The target is the bacterial type I restriction endonuclease subunit S.

Target sequence: MKLQDLASVRSGLVLSRKQAKEPSEYRYPLINLRCIQQEGTIQLKEADIYEAKEPLKEEYLSQSGDIIVRLTAPYTAVLIDETTSGMVVSSNFVVIRVEDKSLLPEYLFWLLNTEKIKRKIYENATSNMLGAVNARFLADFELALLSVEDQRKISQFNLLAKRERQLLRMLADEKEKYYAGVLNQAYKRAKKGK

Starting nanobody, numbered sequentially along the chain: EVQLVESGGRLVRTGGSLRLSCAASGFTSSLKTMGWFRQAPGKEREVVAAIFLRADLTWHADFVKGRFTISRDNAKNTVYLQMNSLKPEDTAVYYCAALKRPLISSPTELFDYWGQGTQVTVSS

Co-folded model of the target and the binder:
Amino acid sequence: MKLQDLASVRSGLVLSRKQAKEPSEYRYPLINLRCIQQEGTIQLKEADIYEAKEPLKEEYLSQSGDIIVRLTAPYTAVLIDETTSGMVVSSNFVVIRVEDKSLLPEYLFWLLNTEKIKRKIYENATSNMLGAVNARFLADFELALLSVEDQRKISQFNLLAKRERQLLRMLADEKEKYYAGVLNQAYKRAKKGK
Amino acid sequence: EVQLVESGGRLVRTGGSLRLSCAASGFTSSLKTMGWFRQAPGKEREVVAAIFLRADLTWHADFVKGRFTISRDNAKNTVYLQMNSLKPEDTAVYYCAALKRPLISSPTELFDYWGQGTQVTVSS
């Protein structure tokens, strides 16, 4: 099955088409490339404000369950949730909105971030000398659908694995702070002894 | 269903500082944007600053650049406007406003909820 059989696949807004040329009454939060972390998360502190010349249609705004795909290296896919909904998505991304219940958005999010799929995207982008992938290429992606139950198992495991990695990173950061403090105390004691 | 209450407006001298507060109560989980507007006598109401609540992404009008700072208390649904280097031109009624959409807009018709306003007066 092709992705387009199960989801709408659209480019984001070409920002210049709706950009205000004078001070605008309409300002929206914007998901830019800087927001996208390599592990597929969004850092909201990096978001920008987009000034539109007119109110934007809902189709240009992210919705919970959307997958957005960065069209240049490293081609990261991101799953939109409630906290990242209602934001403008630019044409630097493709927006995938799953419409068929046989495909779970969380599973597609995992799948598109696998090394196998990223390699296919990279090969397409470089063979065309564009360095970028487009919506048509993603829409034509062949999917071997697992049962919804198996999709759910993979998605839940992916979530748990990501959570574990986050906690390990936090622990490493805390240990770094702890040892810096211990070394500073050791220095102060050595300095006083002399 | 949402109520907005401003506080902190008063008389201050030119060059002084002031902090306004806006407390939101009621069904606040639906709110996406909060902001500050002002209206001087004989002038139209204008947006001063706003914050997209989930992202903590802030916007400030050019005429307050570097002088005013919008911020929020995540735990209390309270938004603040820190006003520094006040000028007589800043004299106005300041209104808190809130919107269920992630949009900052100048037309007052687009905002769902408004406070009653708080007077700020900057003397020579």

Every structure and every change in binding described here is predicted by computation, and none has been measured.

What happens when the binder's F52, in CDR2, is replaced by threonine (F52T)?

Result: Computed binding goes down sharply. In the starting design, the phenylalanine ring rests against the target's Y28, P29 and I49, a largely nonpolar patch. With threonine there, the binder has no reliable predicted position on the target. A short, partly polar side chain probably cannot cover the surface that the ring does.

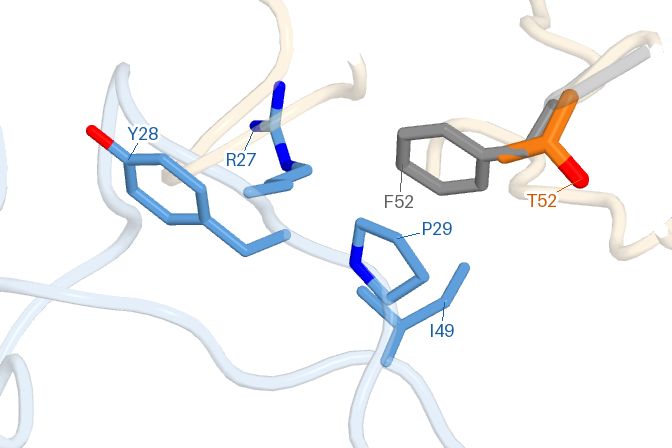
F52T laid onto the earlier design's pose, with the old side chain in gray, the new one in orange, and target residues R27, Y28, P29 and I49 in blue. In every panel, a dashed line is a polar contact in that particular model; the discussion ignores those that don't recur across predictions.

How does the starting design respond to W59R in CDR2 together with S105N in CDR3?

Result: The pair sends computed binding far down. The binder's W59 lies against the target's R27 and I49, while its S105 hydrogen-bonds to the backbone of target E25. The variant gives no trustworthy complex. Arginine would put a positive charge beside R27, and asparagine might fit poorly where serine sits, but this trial cannot separate the two effects.

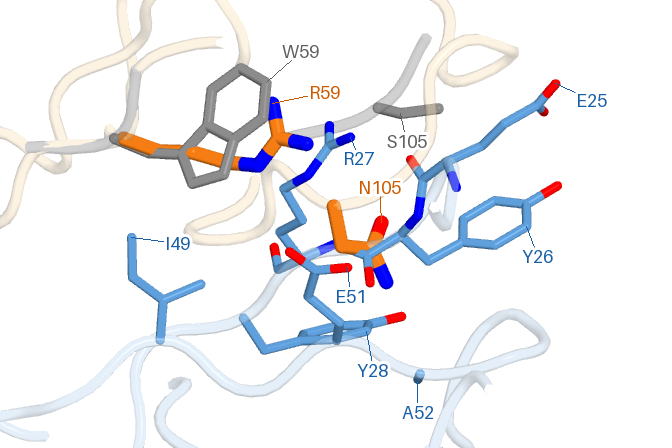
W59R and S105N laid onto the earlier pose, with target residues including E25, R27, I49 and E51.

What does an acidic side chain do in the binder's CDR3, with I104D?

Result: Computed binding goes down by a wide margin. I104 makes a backbone-to-backbone hydrogen bond with the target's R27 and also nestles against that residue. Aspartate might seem a natural partner for arginine, yet no convincing complex emerges. Arginine has a long hydrocarbon stem beneath its charged tip, and isoleucine may be the better match for that part.

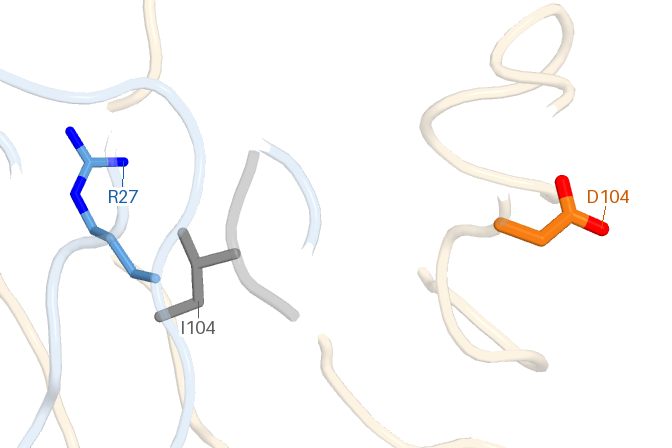
I104D overlaid on the earlier pose, beside target R27.

What if the binder takes A55F in CDR2 and L103E in CDR3 at once?

Result: Computed binding goes down steeply. Beforehand, A55 touches the target's L44, and L103 sits against the target's Y26, R27 and Y28. Afterward, the binder's placement is uncertain. Phenylalanine could crowd a spot that suits alanine, and glutamate brings a charge to a surface lined by aromatic rings. Either or both could be responsible.

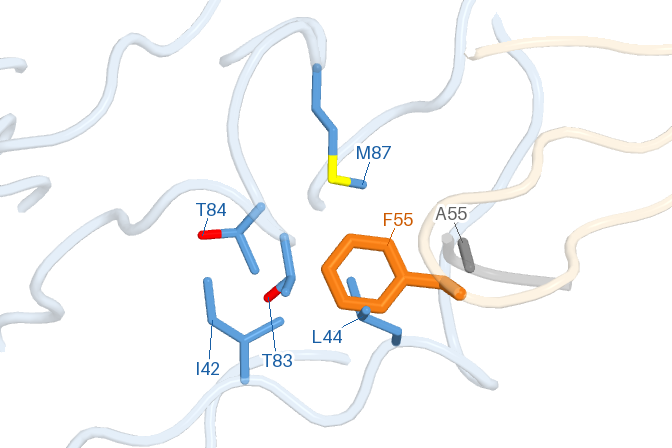
A55F on the earlier pose, with target I42, L44, T83, T84 and M87.

How does L57N, a swap of similar size in the binder's CDR2, play out?

Result: It takes computed binding a long way down. L57 fits against the target's P29, A47, D48 and I49, and the asparagine variant is modelled too uncertainly to assign contacts. Since the two side chains are close in size, polarity is the likelier problem: an amide is costly to bury unless it finds hydrogen-bond partners.

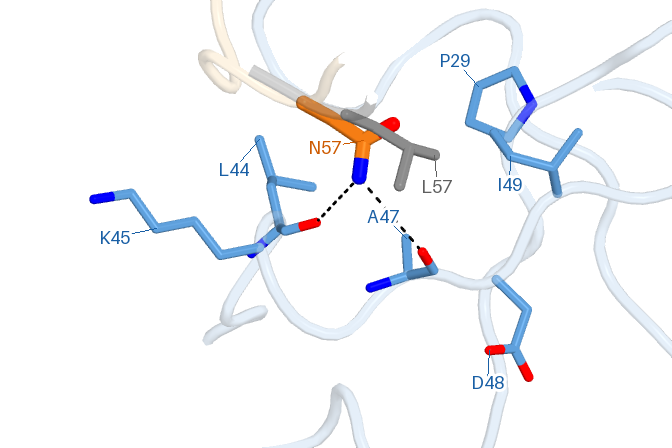
L57N with target P29, L44, K45, A47, D48 and I49.

What about lysine at binder position 52, the mutation F52K?

Result: Computed binding goes down heavily. The ring's contacts with the target's Y28, P29 and I49 give way to no dependable arrangement. Lysine has more reach than threonine, but it is flexible and charged. Together, the two trials suggest that this patch prefers a broad nonpolar surface.

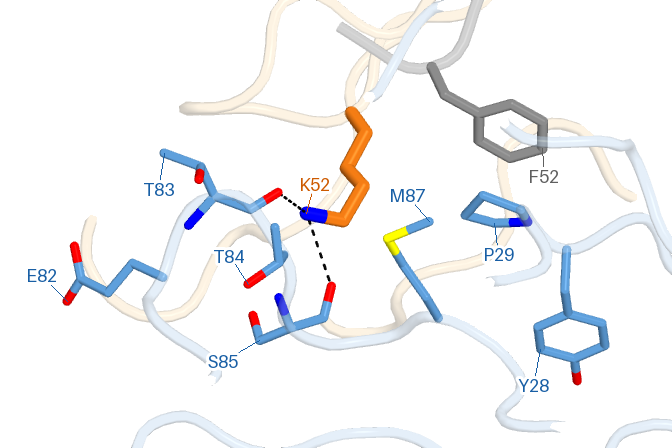
F52K with target residues including Y28, P29, E82 and T83.

What follows from S105W, which puts a large aromatic side chain in the binder's CDR3?

Result: Computed binding goes far down, and the starting design remains the best design so far. Serine hydrogen-bonds to the backbone of the target's E25, whereas the tryptophan variant cannot be placed with confidence. The hydroxyl is gone, and the bulky ring may not fit where the loop runs so close to the target's main chain.

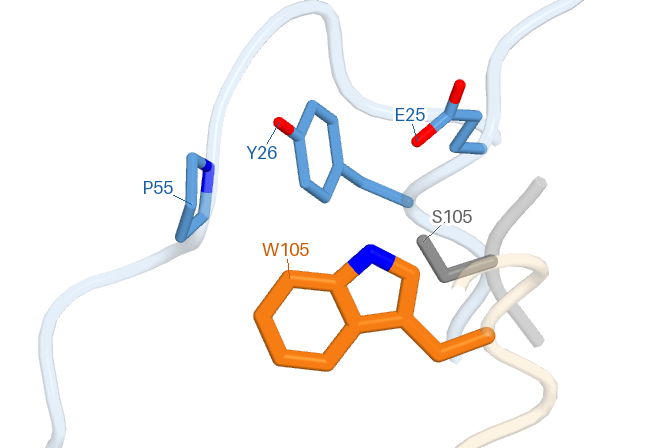
S105W with target E25, Y26 and P55.

What is the effect of pairing T58A in the binder's CDR2 with R101L in its CDR3?

Result: Computed binding goes up, and both mutations are carried forward in the best design so far. Position 58 only grazes the target's I49, whether as threonine or alanine, and position 101 has no consistent contact with the target before or after.

The differences appear elsewhere. The binder's I104 gains a further hydrogen bond from its backbone to target R27, binder S106 also hydrogen-bonds to R27, and binder S105 settles against target Y26. Meanwhile, binder A55 loses touch with target L44, as does binder L103 with target R27. The mutations may shift how the loops sit, but their own contacts do not explain the gain, and neither can be credited alone.

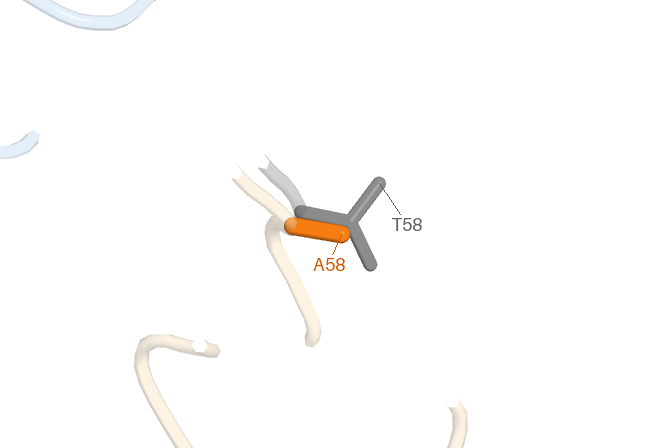
T58A, with no target residue close enough to be drawn.

On this new background, how do two methionines fare, F52M and I104M?

Result: With both in place, computed binding goes down sharply. The binder's F52 covers the target's Y28, P29 and I49, and its I104 holds target R27 through close contact and backbone hydrogen bonds. The variant yields no reliable complex. Methionine is nonpolar too, so shape or rigidity seems to matter at one or both positions.

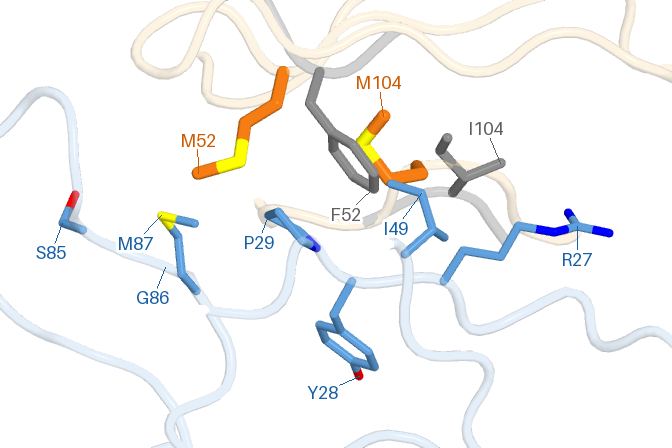
F52M and I104M with target residues including R27, Y28, P29 and I49.

What does reversing a charge in the binder's CDR2 do, with R54D?

Result: Computed binding goes up, so R54D joins T58A and R101L in the best design so far. R54 hydrogen-bonds to the backbone of the target's E82 and leans on target T83. Aspartate keeps the T83 contact and gives up the hydrogen bond, but the binder's K32, in CDR1, now bonds to the E82 backbone instead.

Placing an acid near a target glutamate looks unpromising on charge alone. However, arginine's bond is to the main chain, which another donor can serve. One plausible reading is that removing a long, positive side chain makes the site more welcoming to K32.

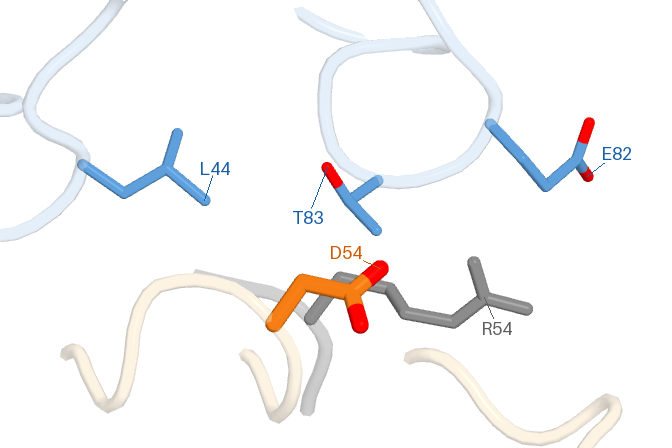
R54D with target L44, E82 and T83.

What happens if F52G removes the binder's side chain at position 52 altogether?

Result: Computed binding goes down a great deal. Glycine has nothing to offer the target's Y28, P29 and I49 in place of the ring, and the prediction settles on no clear binding mode. Lost nonpolar contact is the simplest explanation, perhaps compounded by a floppier CDR2.

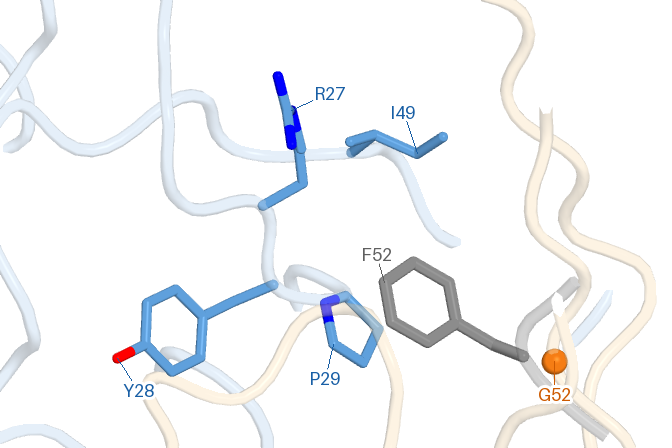
F52G superimposed on the earlier pose, with target R27, Y28, P29 and I49.

How does the binder take to F52Y combined with S106F?

Result: This combination drives computed binding far down, leaving no credible complex. Tyrosine keeps the ring that meets the target's Y28, P29 and I49, but adds a hydroxyl. The binder's S106 lies against target E25, pairs with its backbone and hydrogen-bonds to target R27; phenylalanine removes the serine hydroxyl and adds considerable bulk. Because S106F could account for the loss, the trial does not show whether tyrosine alone is tolerated.

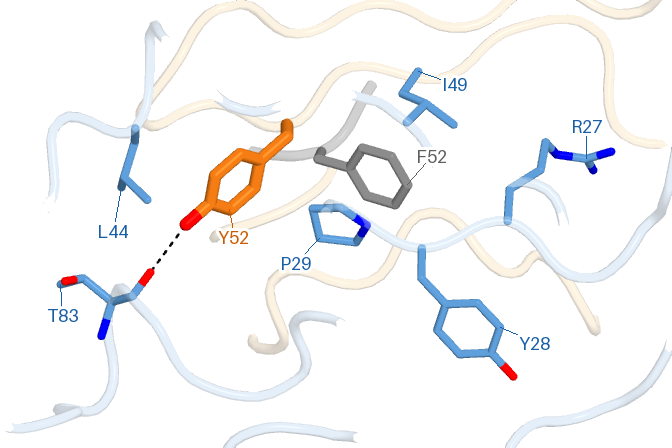
F52Y with target R27, Y28, P29, L44, I49 and T83.

What comes of K32R in the binder's CDR1 alongside P102A in its CDR3?

Result: Computed binding goes down steeply. K32 supplies the hydrogen bond to the target's E82 backbone, and P102 tucks against the target's P29 and G86. The variant's position is too doubtful to read new contacts. Arginine keeps the charge but changes the donor's geometry, while alanine gives up proline's ring and its restraint on the loop. The blame cannot be assigned to either one.

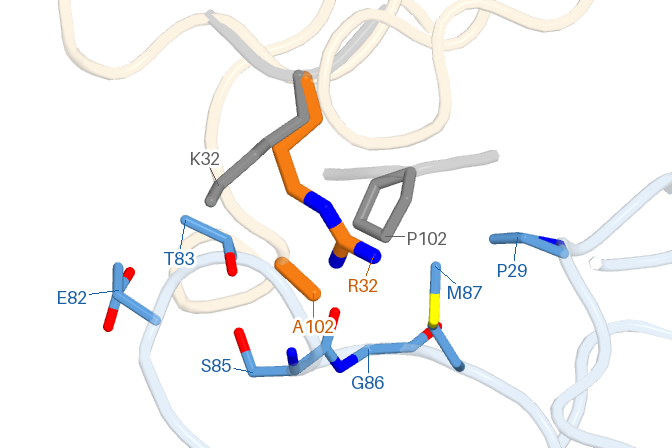
K32R and P102A laid onto the earlier pose, with target residues including P29, E82 and G86.

How does a neutral, polar side chain do at binder position 104, with I104Q?

Result: Computed binding goes down by a large amount. Isoleucine's close fit and backbone hydrogen bonds with the target's R27 are replaced by no well-defined interface. Glutamine has the same backbone groups, as does the aspartate tried earlier, so the side chain appears to matter. Branched, nonpolar isoleucine may both cover R27 and favor the extended shape that backbone pairing needs.

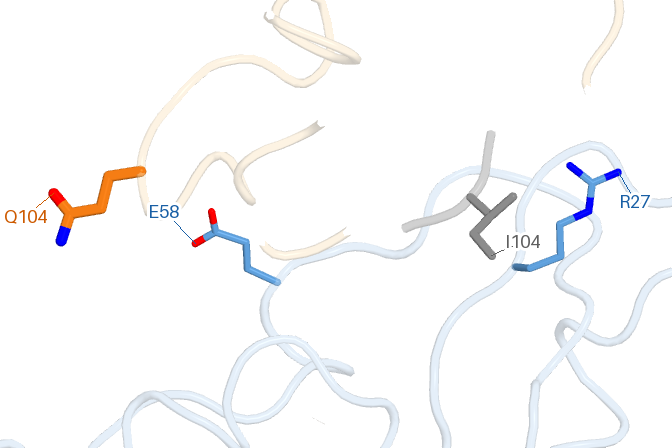
I104Q overlaid on the earlier pose, with target R27 and E58.

What if neighboring residues in the binder's CDR3 change together, as L103F and I104N?

Result: Together they bring computed binding far down. In the best design so far, L103 touches the target's Y26 and Y28, and I104 engages target R27. The variant cannot be reliably positioned. Given the other polar replacements at 104, asparagine could be enough to explain this, leaving the effect of phenylalanine at 103 unknown.

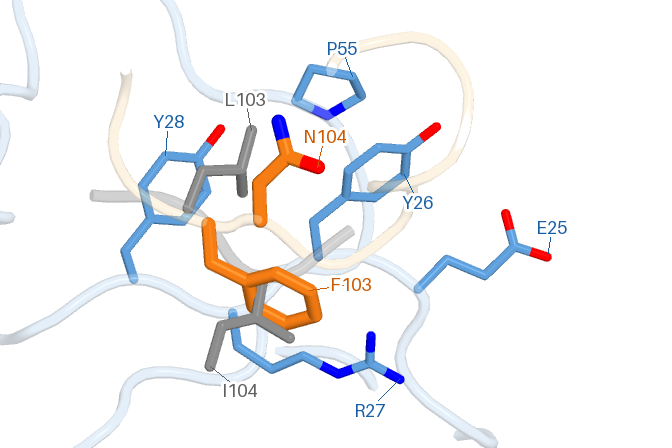
L103F and I104N on the earlier pose, with target E25, Y26, R27, Y28 and P55.

What does exchanging leucine for its isomer do, in the binder mutation L103I?

Result: Computed binding stays about the same, and the best design so far keeps leucine. L103 reaches both Y26 and Y28 on the target, whereas isoleucine retains only Y28. A nonpolar side chain of the same size seems adequate here, even without the Y26 contact.

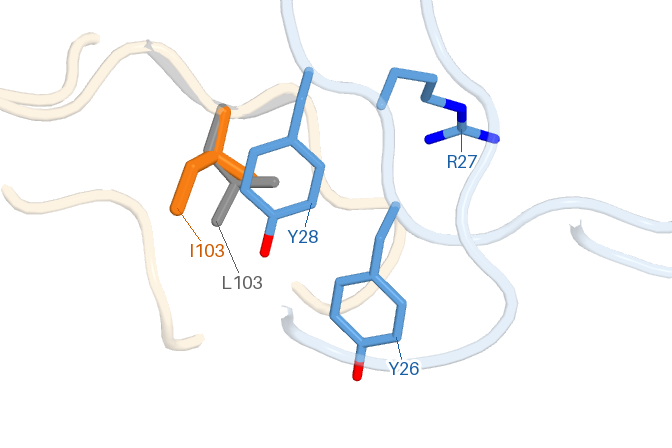
L103I with target Y26, R27 and Y28.

And what does aspartate do at the same binder position, with L103D?

Result: Computed binding goes down sharply. Leucine's contacts with the target's Y26 and Y28 give way to an uncertain complex. Aspartate branches much as leucine does, but its charge is probably costly to shield from water against the tyrosine rings. That reading fits both the tolerance of isoleucine and the loss in the trial containing L103E.

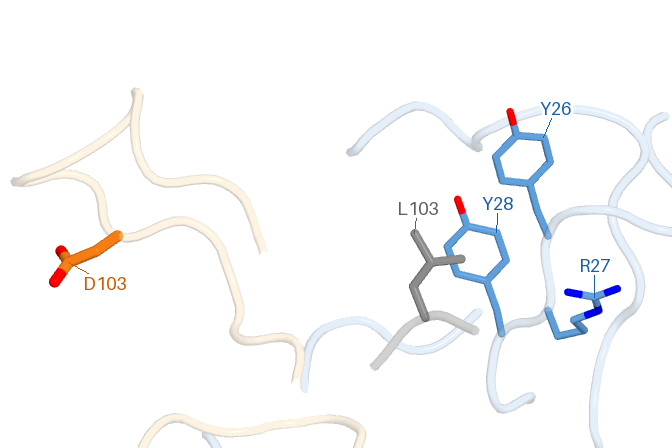
L103D superimposed on the earlier pose, with target Y26, R27 and Y28.

The best design overall carries T58A, R101L and R54D. Its computed binding is far above that of the starting design, and its interface is predicted with confidence.

Final sequence: EVQLVESGGRLVRTGGSLRLSCAASGFTSSLKTMGWFRQAPGKEREVVAAIFLDADLAWHADFVKGRFTISRDNAKNTVYLQMNSLKPEDTAVYYCAALKLPLISSPTELFDYWGQGTQVTVSS

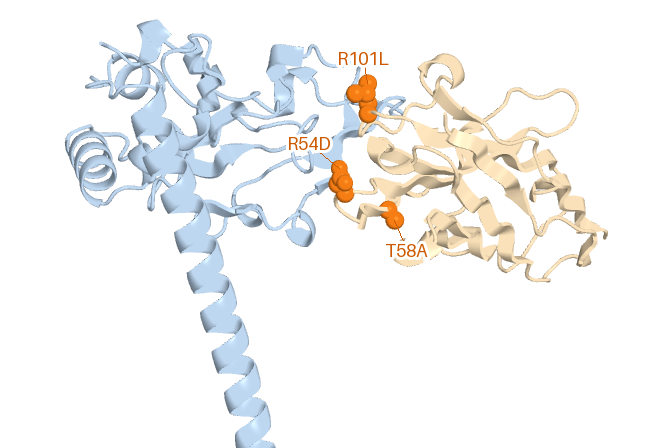
The whole final complex, with the target in pale blue, the binder in pale orange, and the side chains changed by R54D, T58A and R101L as orange spheres.

For this target, the predictions favor a binder that covers the patch around target Y28, P29 and I49 with well-fitted nonpolar side chains. In CDR2, that means phenylalanine at 52 and leucine at 57. The binder's W59 also looks worth keeping, although it is never changed alone: in the final model it lies against target R27 and I49 and hydrogen-bonds to target E51.

In CDR3, they favor a loop that closely follows the target from E25 to P29. Binder I104 and S106 pair with the backbones of target R27 and E25, position 103 takes leucine or isoleucine, and a small serine suits 105. Binder P102 meets target P29 and G86, while binder P107 and L110 rest on target Y26.

The predicted gains come from outside this core: aspartate at binder position 54, with binder K32 bonding to the target's E82 backbone, and the binder's A58 and L101 taken together. The changes to avoid are small or charged replacements at binder position 52, polar ones at 57 and 104, a negative charge at 103, and great bulk at 105.